The starting design is a helical minibinder of 87 residues, set against mostly loop surface on an N-acetyltransferase from Micromonosporaceae. All the structures and binding outcomes here come from computation, and none has been measured.

Target: MHRHEEGFELDSDLSRLDLDLVERWLAVESYWAFGRPRAQIERSLANSTVYGLYNDLGFQVGLFRVVTDRATFAWLCDVFIAHDYRGRGLAQWALAQIREDLYELGVYRIILVTQDAHGVYAKAGFTPLTEPEKMMILTTPRIRPPA

Starting binder: PSEEEVREVLEAAYEYLLEVRKEAEGKSPEERVKAYIEGFVEARGNLEFARDQGLDVREYVERYARLAEEYPELKEVPERAFRPVRR

Structure prediction before any mutation:
């Protein structure tokens, strides 16, 4: 658990998460996770290292999900900060703490994908890939034609 | 896969959306909205697959959007339920 000078806390204890709030942020308010089923949200949280950001009253005001084997790889996703808490440097502070936690585990590289938040992540030290063609994707249609 | 096979995937998603509407008829209004959103998000996955295969999916995005307009409960649901997420 990490403590901010202004009383915010960043904590990876899953039991502190407000699951109804997280569902609303991801399935209703986000562009990338819109419509994600509650069961899928819960499964993703259970299989990731997940940080809640809490204000000085203990209410959850942010979410950061790290898909990681805690040894060789980290993927940052489902980053959400409540609207009234944006633009205050909290994302940069939280990402610095997460970077240090991963460093202590021997994980030195964090990857993410963003549509429109490049400036936020650049301030946290992320850079665009210099050789994006090295990233490959395999996709499967969700609905297959009848046989 | 061939372009024809990719188009068949997109047609299958359209037919799936018709079945989602049919299967939701006996549900409460809240359950119908949930079923529609989930169904369109699934169908959007096929649009994303086809785009990844190099197909111009704009015609199919418009076909899915027109189908979504027939679902009154979706008036308050943003386009992100049925338009591919930009990469």
């Amino acid at each position: 658990m990490h403590r901010h000078e202004e009383g915010f806390e960043l904590d990876s204890d899953l039991s502190r998460l407000d699951l109804d709030l997280v569902e609303r942020w991801l399935a209703v308010e986000s562009y990338w996770a819109f419509g994600r089923p509650r069961a899928q949200i819960e499964r993703s949280l259970a299989n990731s290292t997940v940080y809640g950001l809490y204000n000085d009253l203990g209410f959850q005001v942010g979410l950061f999900r790290v898909v990681t084997d805690r040894a060789t790889f980290a993927w940052l996703c489902d980053v959400f900060i409540a609207h009234d808490y944006r633009g205050r440097g909290l994302a940069q502070w939280a990402l610095a703490q997460i970077r240090e936690d991963l460093y202590e585990l021997g994980v030195y590289r964090i990857i993410l994908v963003t549509q429109d938040a490049h400036g936020v992540y650049a301030k946290a030290g992320f850079t665009p890939l210099t050789e994006p063609e090295k990233m490959m994707i395999l996709t499967t249609p969700r609905i297959r034609p009848p046989a | 896969p061939s372009e024809e096979e990719v188009r068949e995937v997109l047609e299958a998603a359209y037919e799936y959306l018709l079945e989602v509407r049919k299967e939701a008829e006996g549900k409460s209004p809240e359950e119908r909205v949930k079923a529609y959103i989930e169904g369109f998000v699934e169908a959007r996955g096929n649009l994303e697959f086809a785009r990844d295969q190099g197909l111009d999916v704009r015609e199919y995005v418009e076909r899915y959007a027109r189908l979504a307009e027939e679902y009154p409960e979706l008036k308050e649901v943003p386009e992100r339920a049925f338009r591919p997420v930009r990469r």

The binder covers two patches. Near the target's C terminus, binder V9, A12 and Y16 from helix 1 rest against target P141, I143 and P145. From helix 2, binder F49 covers target T139 to P141, N46 hydrogen bonds to the backbone of target R142 and I143, and E42 forms a salt bridge with R142. At the other patch, binder I37, V41, P78, R80 and A81 gather around target F34, while binder V85 meets target Y31.

Each variant is built from the best design so far, called the reference, and compared with it. Edited positions always belong to the binder.

The first variant has A to V at position 12 and G to E at position 45. A12 sits against target P145, and G45, in helix 2, only grazes target R142. This variant is predicted to bind much more weakly than the reference. It has no reliable bound structure. Both edits enlarge very small residues, so crowding is plausible at either site.

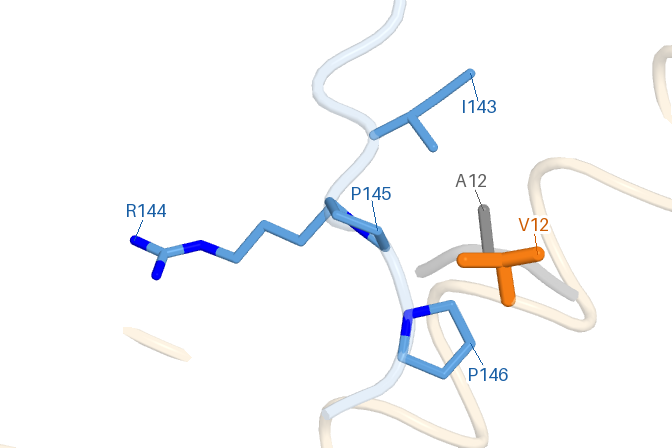
A to V at position 12 near target I143 to P146, with the old side chain gray, the new one orange and target residues blue. The close-ups each come from a single predicted structure, whose polar contacts are dashed; the discussion ignores those that don't recur across predictions.

Next is R to V at position 80, in helix 4. R80 hydrogen bonds to the backbone of target V28 and S30 and leans on target F34. The predicted interaction is essentially undisturbed, and the reference stays. V80 keeps the F34 contact without the hydrogen bonds, and binder R86 picks up target Q115. Those bonds seem dispensable in this background, or else the new contact compensates.

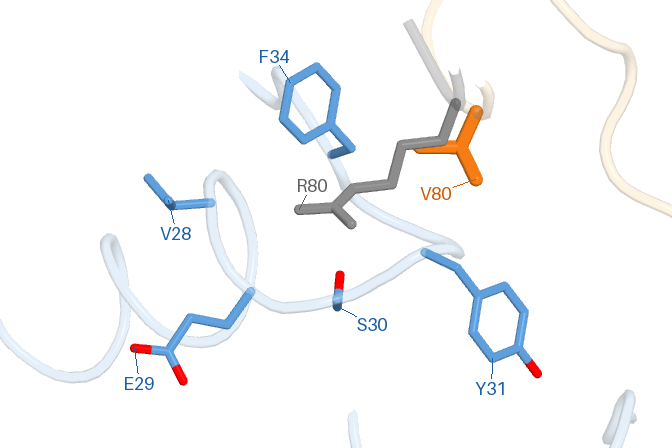
R to V at position 80, beside target V28 to Y31 and F34.

Another variant pairs E to Q at position 38 with R to L at position 80. E38, in helix 2, brushes target G35 and P37, and R80 has the same backbone bonds and F34 contact. Predicted affinity after these edits is sharply reduced. The model cannot place the binder with confidence. Since valine is tolerated at 80, losing arginine is an unlikely explanation by itself; leucine's shape or the lost charge at 38 may matter.

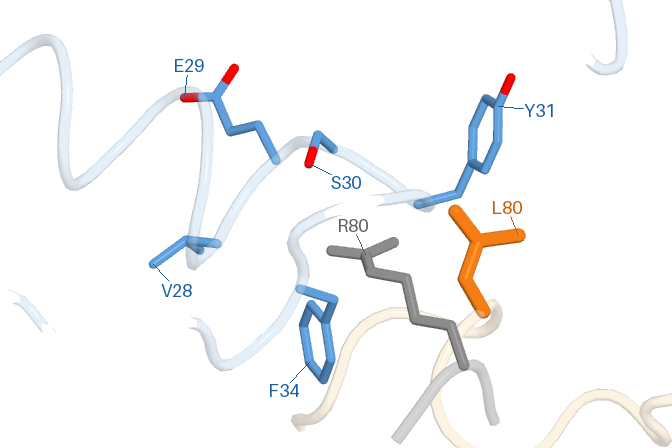
R to L at position 80, with target V28 to Y31 and F34.

Now take E to N at position 8, V to I at position 41 and N to Q at position 46. E8, in helix 1, skims target P145, V41 contacts target F34, and N46 bonds to the backbone of target R142 and I143. This variant is expected to show weaker binding than the reference, and no dependable pose emerges. Backbone hydrogen bonds need precise geometry, so the longer glutamine is a reasonable suspect, though it is not tested alone.

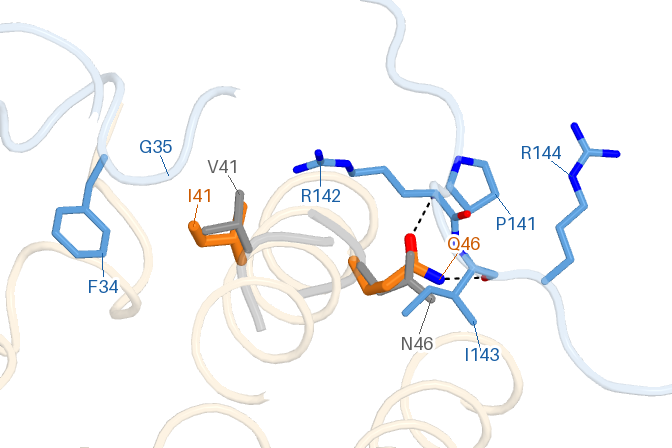
N to Q at position 46 and V to I at position 41, near target F34, G35 and P141 to R144.

The next variant has D to E at position 52 and R to N at position 87. D52, in helix 2, hardly reaches target I137 and T139, and the terminal R87 has no lasting contact. With these edits the modelled interaction is greatly reinforced, and this becomes the reference.

E52 now lies against I137 and T139, while N87 still has no steady partner. Helix 4 also changes its contacts: binder R83 gains target Y31 and a salt bridge to target D116, as binder P78 leaves F34 and V85 leaves Y31. Glutamate's longer reach may help, but so may this rearrangement, and the edits cannot be credited separately.

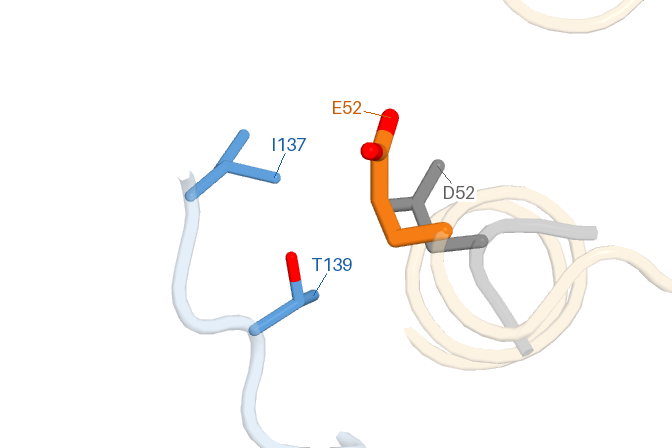
D to E at position 52, beside target I137 and T139.

On that background come A to F at position 12, V to H at position 41 and R to Q at position 80. A12 touches target P145, V41 now meets target G35, and R80 holds the target's V28 backbone and F34. Computed affinity is much reduced.

F12 spreads over target I143 to P146, and H41 contacts G35 and R36 while hydrogen bonding to Q40 and the F34 backbone. Q80 gives up arginine's contacts and just brushes target Y31. That loss, or strain from the bulky F12, may outweigh the added contacts.

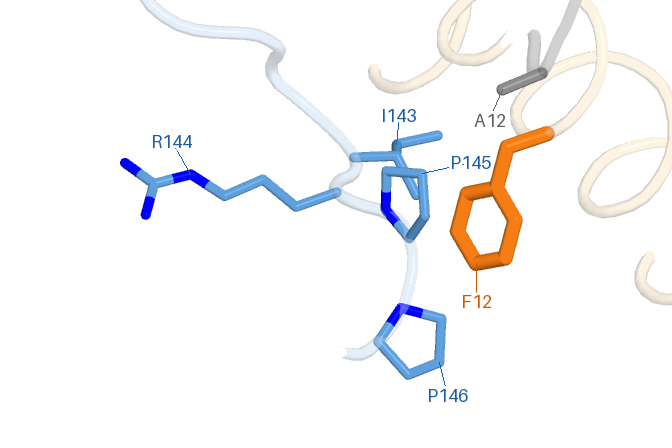
A to F at position 12, against target I143 to P146.

Then come E to Y at position 42, Q to V at position 53 and R to F at position 83. E42 pairs with target R142 and touches I143, Q53 in helix 2 grazes target T139, and R83 meets target Y31 and D116. This variant is predicted to bind far more weakly than the reference. Its placement on the target is uncertain. Removing the salt bridges to R142 and D116 together could be responsible, as could poorly fitting rings.

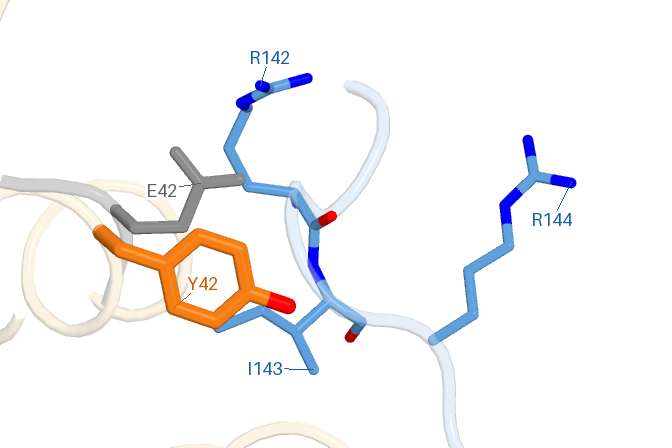
E to Y at position 42 near target R142 to R144, with the variant overlaid on the earlier design's pose.

Consider F to Y at position 49 with R to L at position 80. F49 covers target T139 to P141, and R80 engages target V28 and F34. The predicted interaction is badly undermined. Y49 retains the same partners, L80 keeps F34 but cannot bond to V28, and binder E42 slips off target I143. These modest changes do not readily explain so large a drop, though burying tyrosine's hydroxyl could be costly.

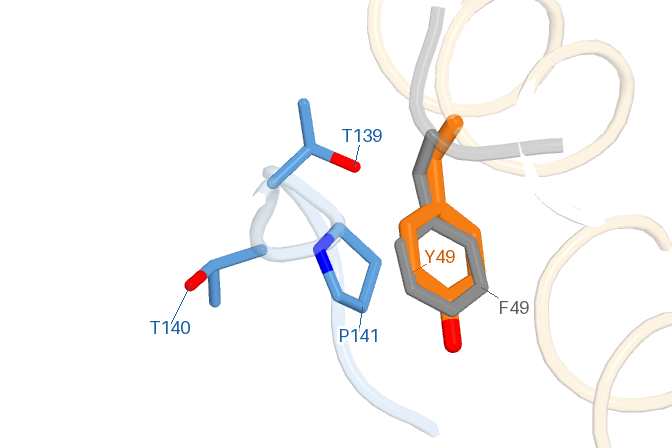
F to Y at position 49, over target T139, T140 and P141.

The following variant combines A to P at position 12, E to Q at position 42 and R to K at position 80. The old residues contact target P145, R142 and I143, and V28 and F34, respectively. Predicted affinity is reduced.

P12 and K80 preserve the old contacts, but Q42 loses the salt bridge and scarcely touches the target. Target R142 gains a backbone hydrogen bond with binder V41, yet also sits near the like charge of binder R44. That repulsion may hurt, and proline may distort helix 1.

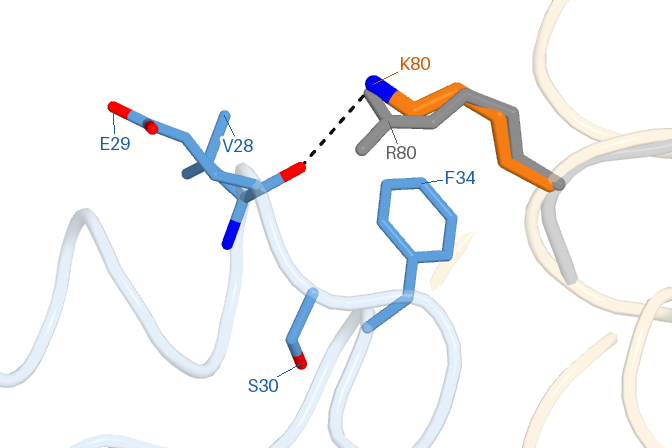
R to K at position 80, near target V28 to S30 and F34.

Next is V to W at position 41 alone, where valine touches only target G35. This variant is predicted to bind more strongly than the reference, and it takes over that role.

W41 lies along the target loop from A33 to P37. Binder I37 gains target G35, R44 bonds to the target's W32 backbone and Q53 bonds to target T139, although E42 leaves target I143. Glycine has no side chain, so the loop probably offers an open surface that a broad indole ring covers much better than valine.

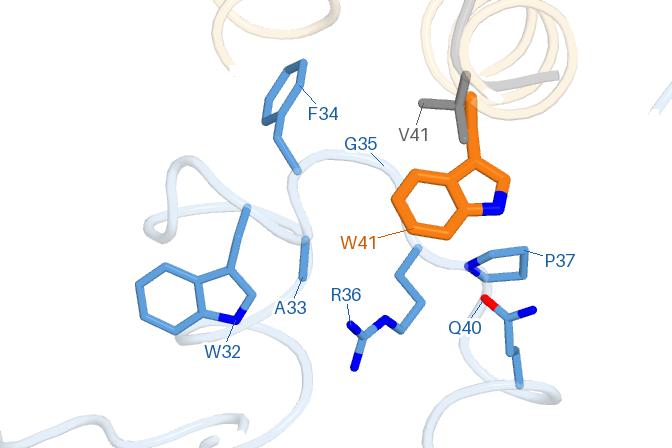
V to W at position 41, along target W32 to P37 and Q40.

In helix 1, a variant makes E to A at position 8 and Y to K at position 16. E8 is at the fringe of target P145, and Y16 rests on target I143. The modelled interaction is severely undermined.

A8 contacts P145, K16 still reaches I143, and some neighboring contacts form. However, binder E42 loses its salt bridge and N46 leaves target P141. Lysine is probably a poorer cover for isoleucine than an aromatic ring, and both edits make the binder more positive near the target's R142 and R144.

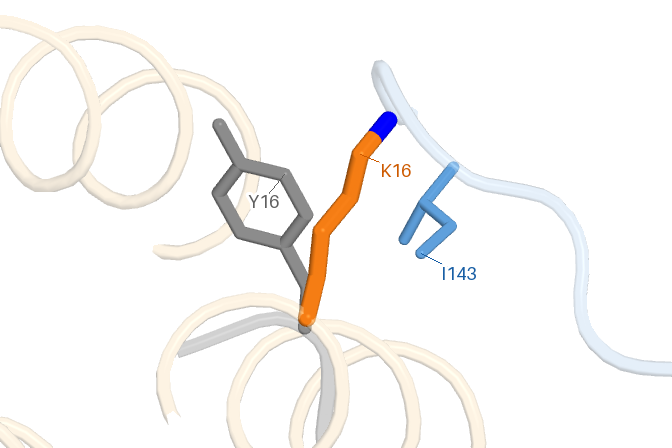
Y to K at position 16, beside target I143.

Now A to P at position 12 comes with E to V at position 42. A12 contacts target P145, and E42 pairs with target R142. Expected affinity is greatly reduced. P12 keeps P145, V42 trades the salt bridge for contact with target I143, and binder W41 gains R142. Binder I37 loses target G35, and Q53 loses its bond to T139. Proline within a helix and the missing acid are both plausible causes.

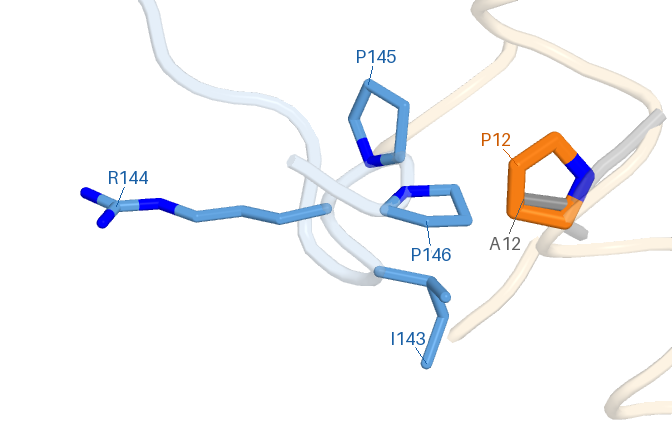
A to P at position 12, near target I143 to P146.

Another variant has I to L at position 37, W to F at position 41 and E to R at position 52. I37 touches target F34 and G35, W41 spans target A33 to P37, and E52 meets target I137 and T139. It is predicted to show weaker binding than the reference.

L37 keeps only F34, and F41 reaches Q40 but leaves A33 and F34. R52 retains its partners. Binder K34 gains a salt bridge to target E23, while Q53 loses its bond to T139. Thinner coverage of the F34 loop may explain the decline, though the charge reversal could contribute.

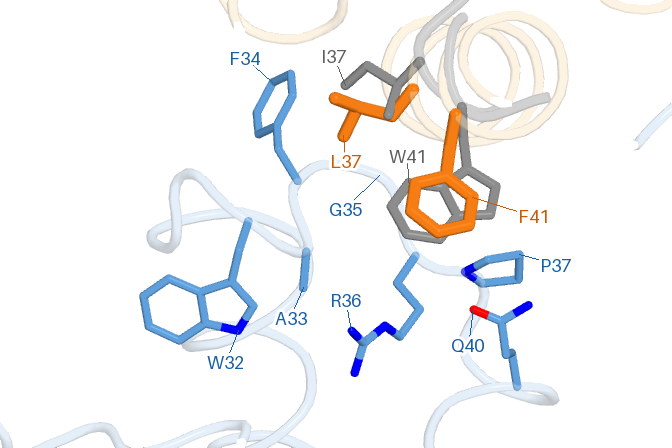
W to F at position 41 and I to L at position 37, by target W32 to P37 and Q40.

Then there are V to L at position 9, N to E at position 46 and A to V at position 81. V9 contacts target P141 and P145, N46 bonds to the target's R142 and I143 backbone, and A81 sits against target F34. The predicted interaction is heavily undermined, with no trustworthy pose. Glutamate cannot donate a side-chain hydrogen bond as asparagine can, and the other edits add bulk where space may be tight.

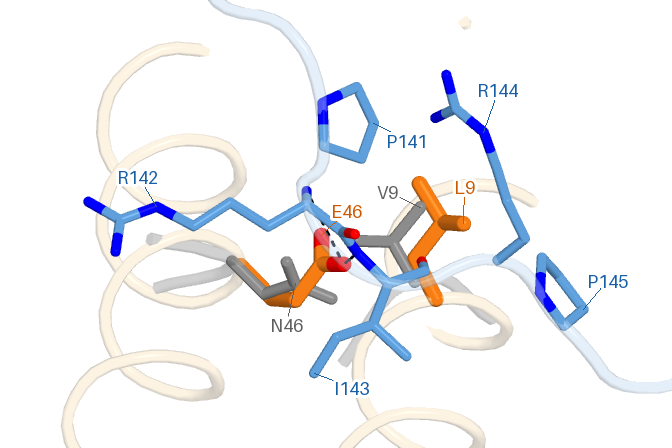
N to E at position 46 and V to L at position 9, near target P141 to P145.

The next pair is F to I at position 49 and R to F at position 80. F49 spans target T139 to P141, while R80 holds target V28 and F34. Computed affinity is sharply reduced.

I49 misses T140, and F80 contacts S30, Y31 and F34 without bonding to V28. Binder W41 and E42 gain contacts at target R142 and I143, but E52 and Q53 lose T139, and R44 loses its bond to W32. Helix 2 may sit less well without the flat ring at 49, or F80 may displace it.

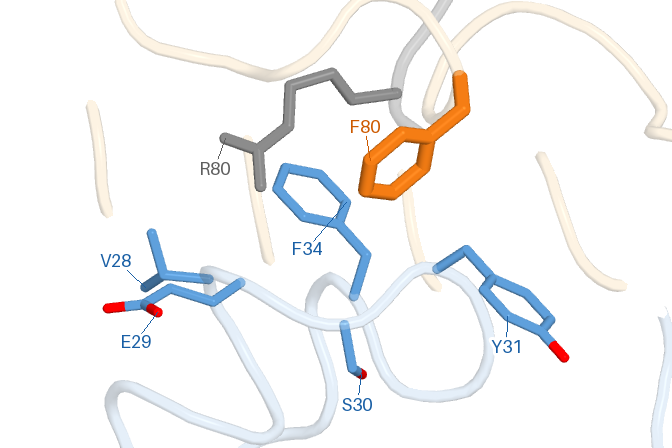
R to F at position 80, against target V28 to Y31 and F34.

Now take E to D at position 52, R to Y at position 83 and P to Y at position 84. E52 contacts target I137 and T139. R83 and P84 both touch target Y31, and P84 has a backbone hydrogen bond with target Q115. This variant is expected to bind more strongly, and it becomes the reference.

Both tyrosines lie against Y31, and Y84 also reaches target W32. D52 keeps its partners and hydrogen bonds to T139, whose bond with binder Q53 disappears. Binder W41 gains packing and a backbone bond with target R142, while E42 loses its salt bridge and I37 leaves target G35. Aromatic packing is a plausible source of the gain, though no edit is isolated. The return to aspartate suggests that glutamate is not essential at 52.

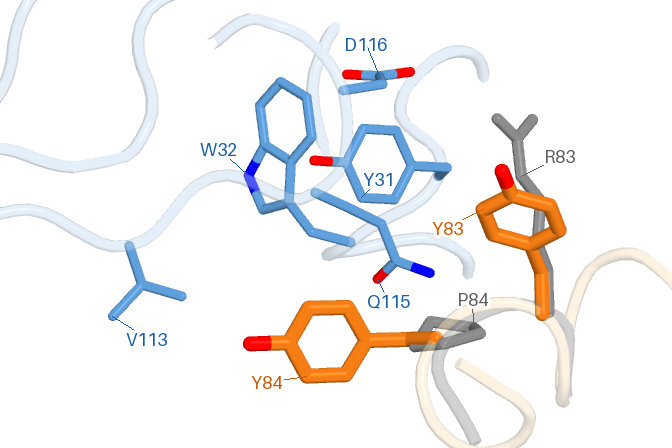
P to Y at position 84 and R to Y at position 83, with target Y31, W32, V113, Q115 and D116.

In helix 4, V to A at position 77 changes a residue that only skims target F34. The modelled interaction is undermined. A77 actually packs against F34, and binder I37 and E38 gain target G35 and P37. Binder W41, however, loses F34 and R142 while bonding to target Q40. Valine may support the packing that keeps the tryptophan well seated.

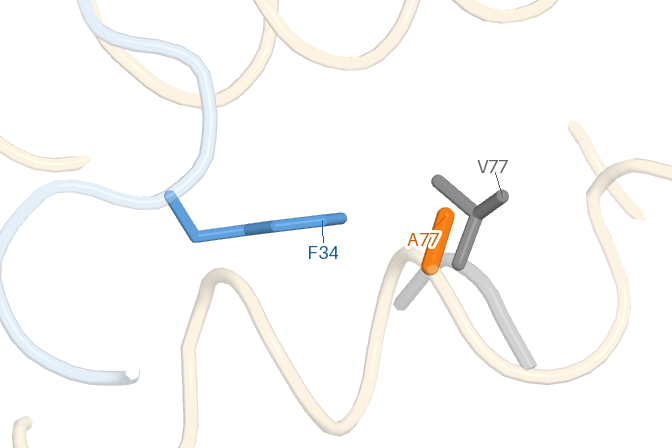
V to A at position 77, beside target F34.

The best design overall is therefore the one with the tyrosine pair and V77 intact. It differs from the start by W41, Y83, Y84 and N87, whose backbone now bonds to target Q115. Its interface is modelled confidently, and its predicted binding is far stronger than the start's.

Final binder: PSEEEVREVLEAAYEYLLEVRKEAEGKSPEERVKAYIEGFWEARGNLEFARDQGLDVREYVERYARLAEEYPELKEVPERAFYYVRN

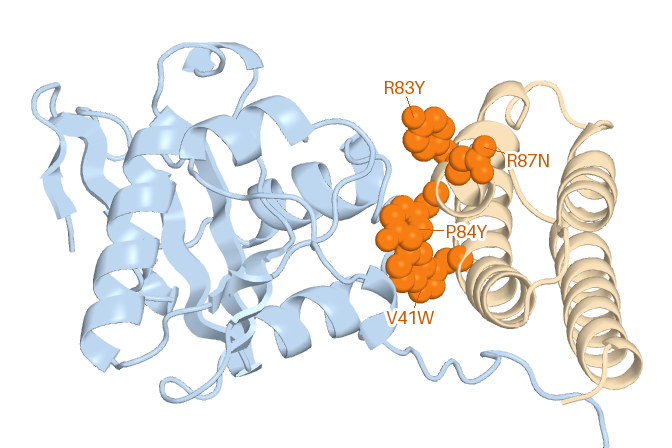
The final complex, with the target pale blue, the binder pale orange and side chains that differ from the start as orange spheres.

For this target, the predictions favor broad aromatic cover on its loops. The clearest case is tryptophan at binder position 41, across target A33 to P37. Binder I37, R80 and A81 surround target F34, and V77 is worth keeping beside them. With less certainty, since these edits come in groups, the predictions favor tyrosines at 83 and 84 against target Y31 and W32, and an acid at 52 beside T139.

Along the target's C-terminal stretch, they favor keeping binder V9 and A12 small, Y16 and F49 aromatic, and N46 as a short amide for backbone bonding. E42 is best retained, although the best design lacks its salt bridge. At 80, arginine is the safer choice, with valine tolerated in the starting background. Avoid bulk or proline at 12 and extra positive charge near target R142, remembering that these warnings also rest on combined edits.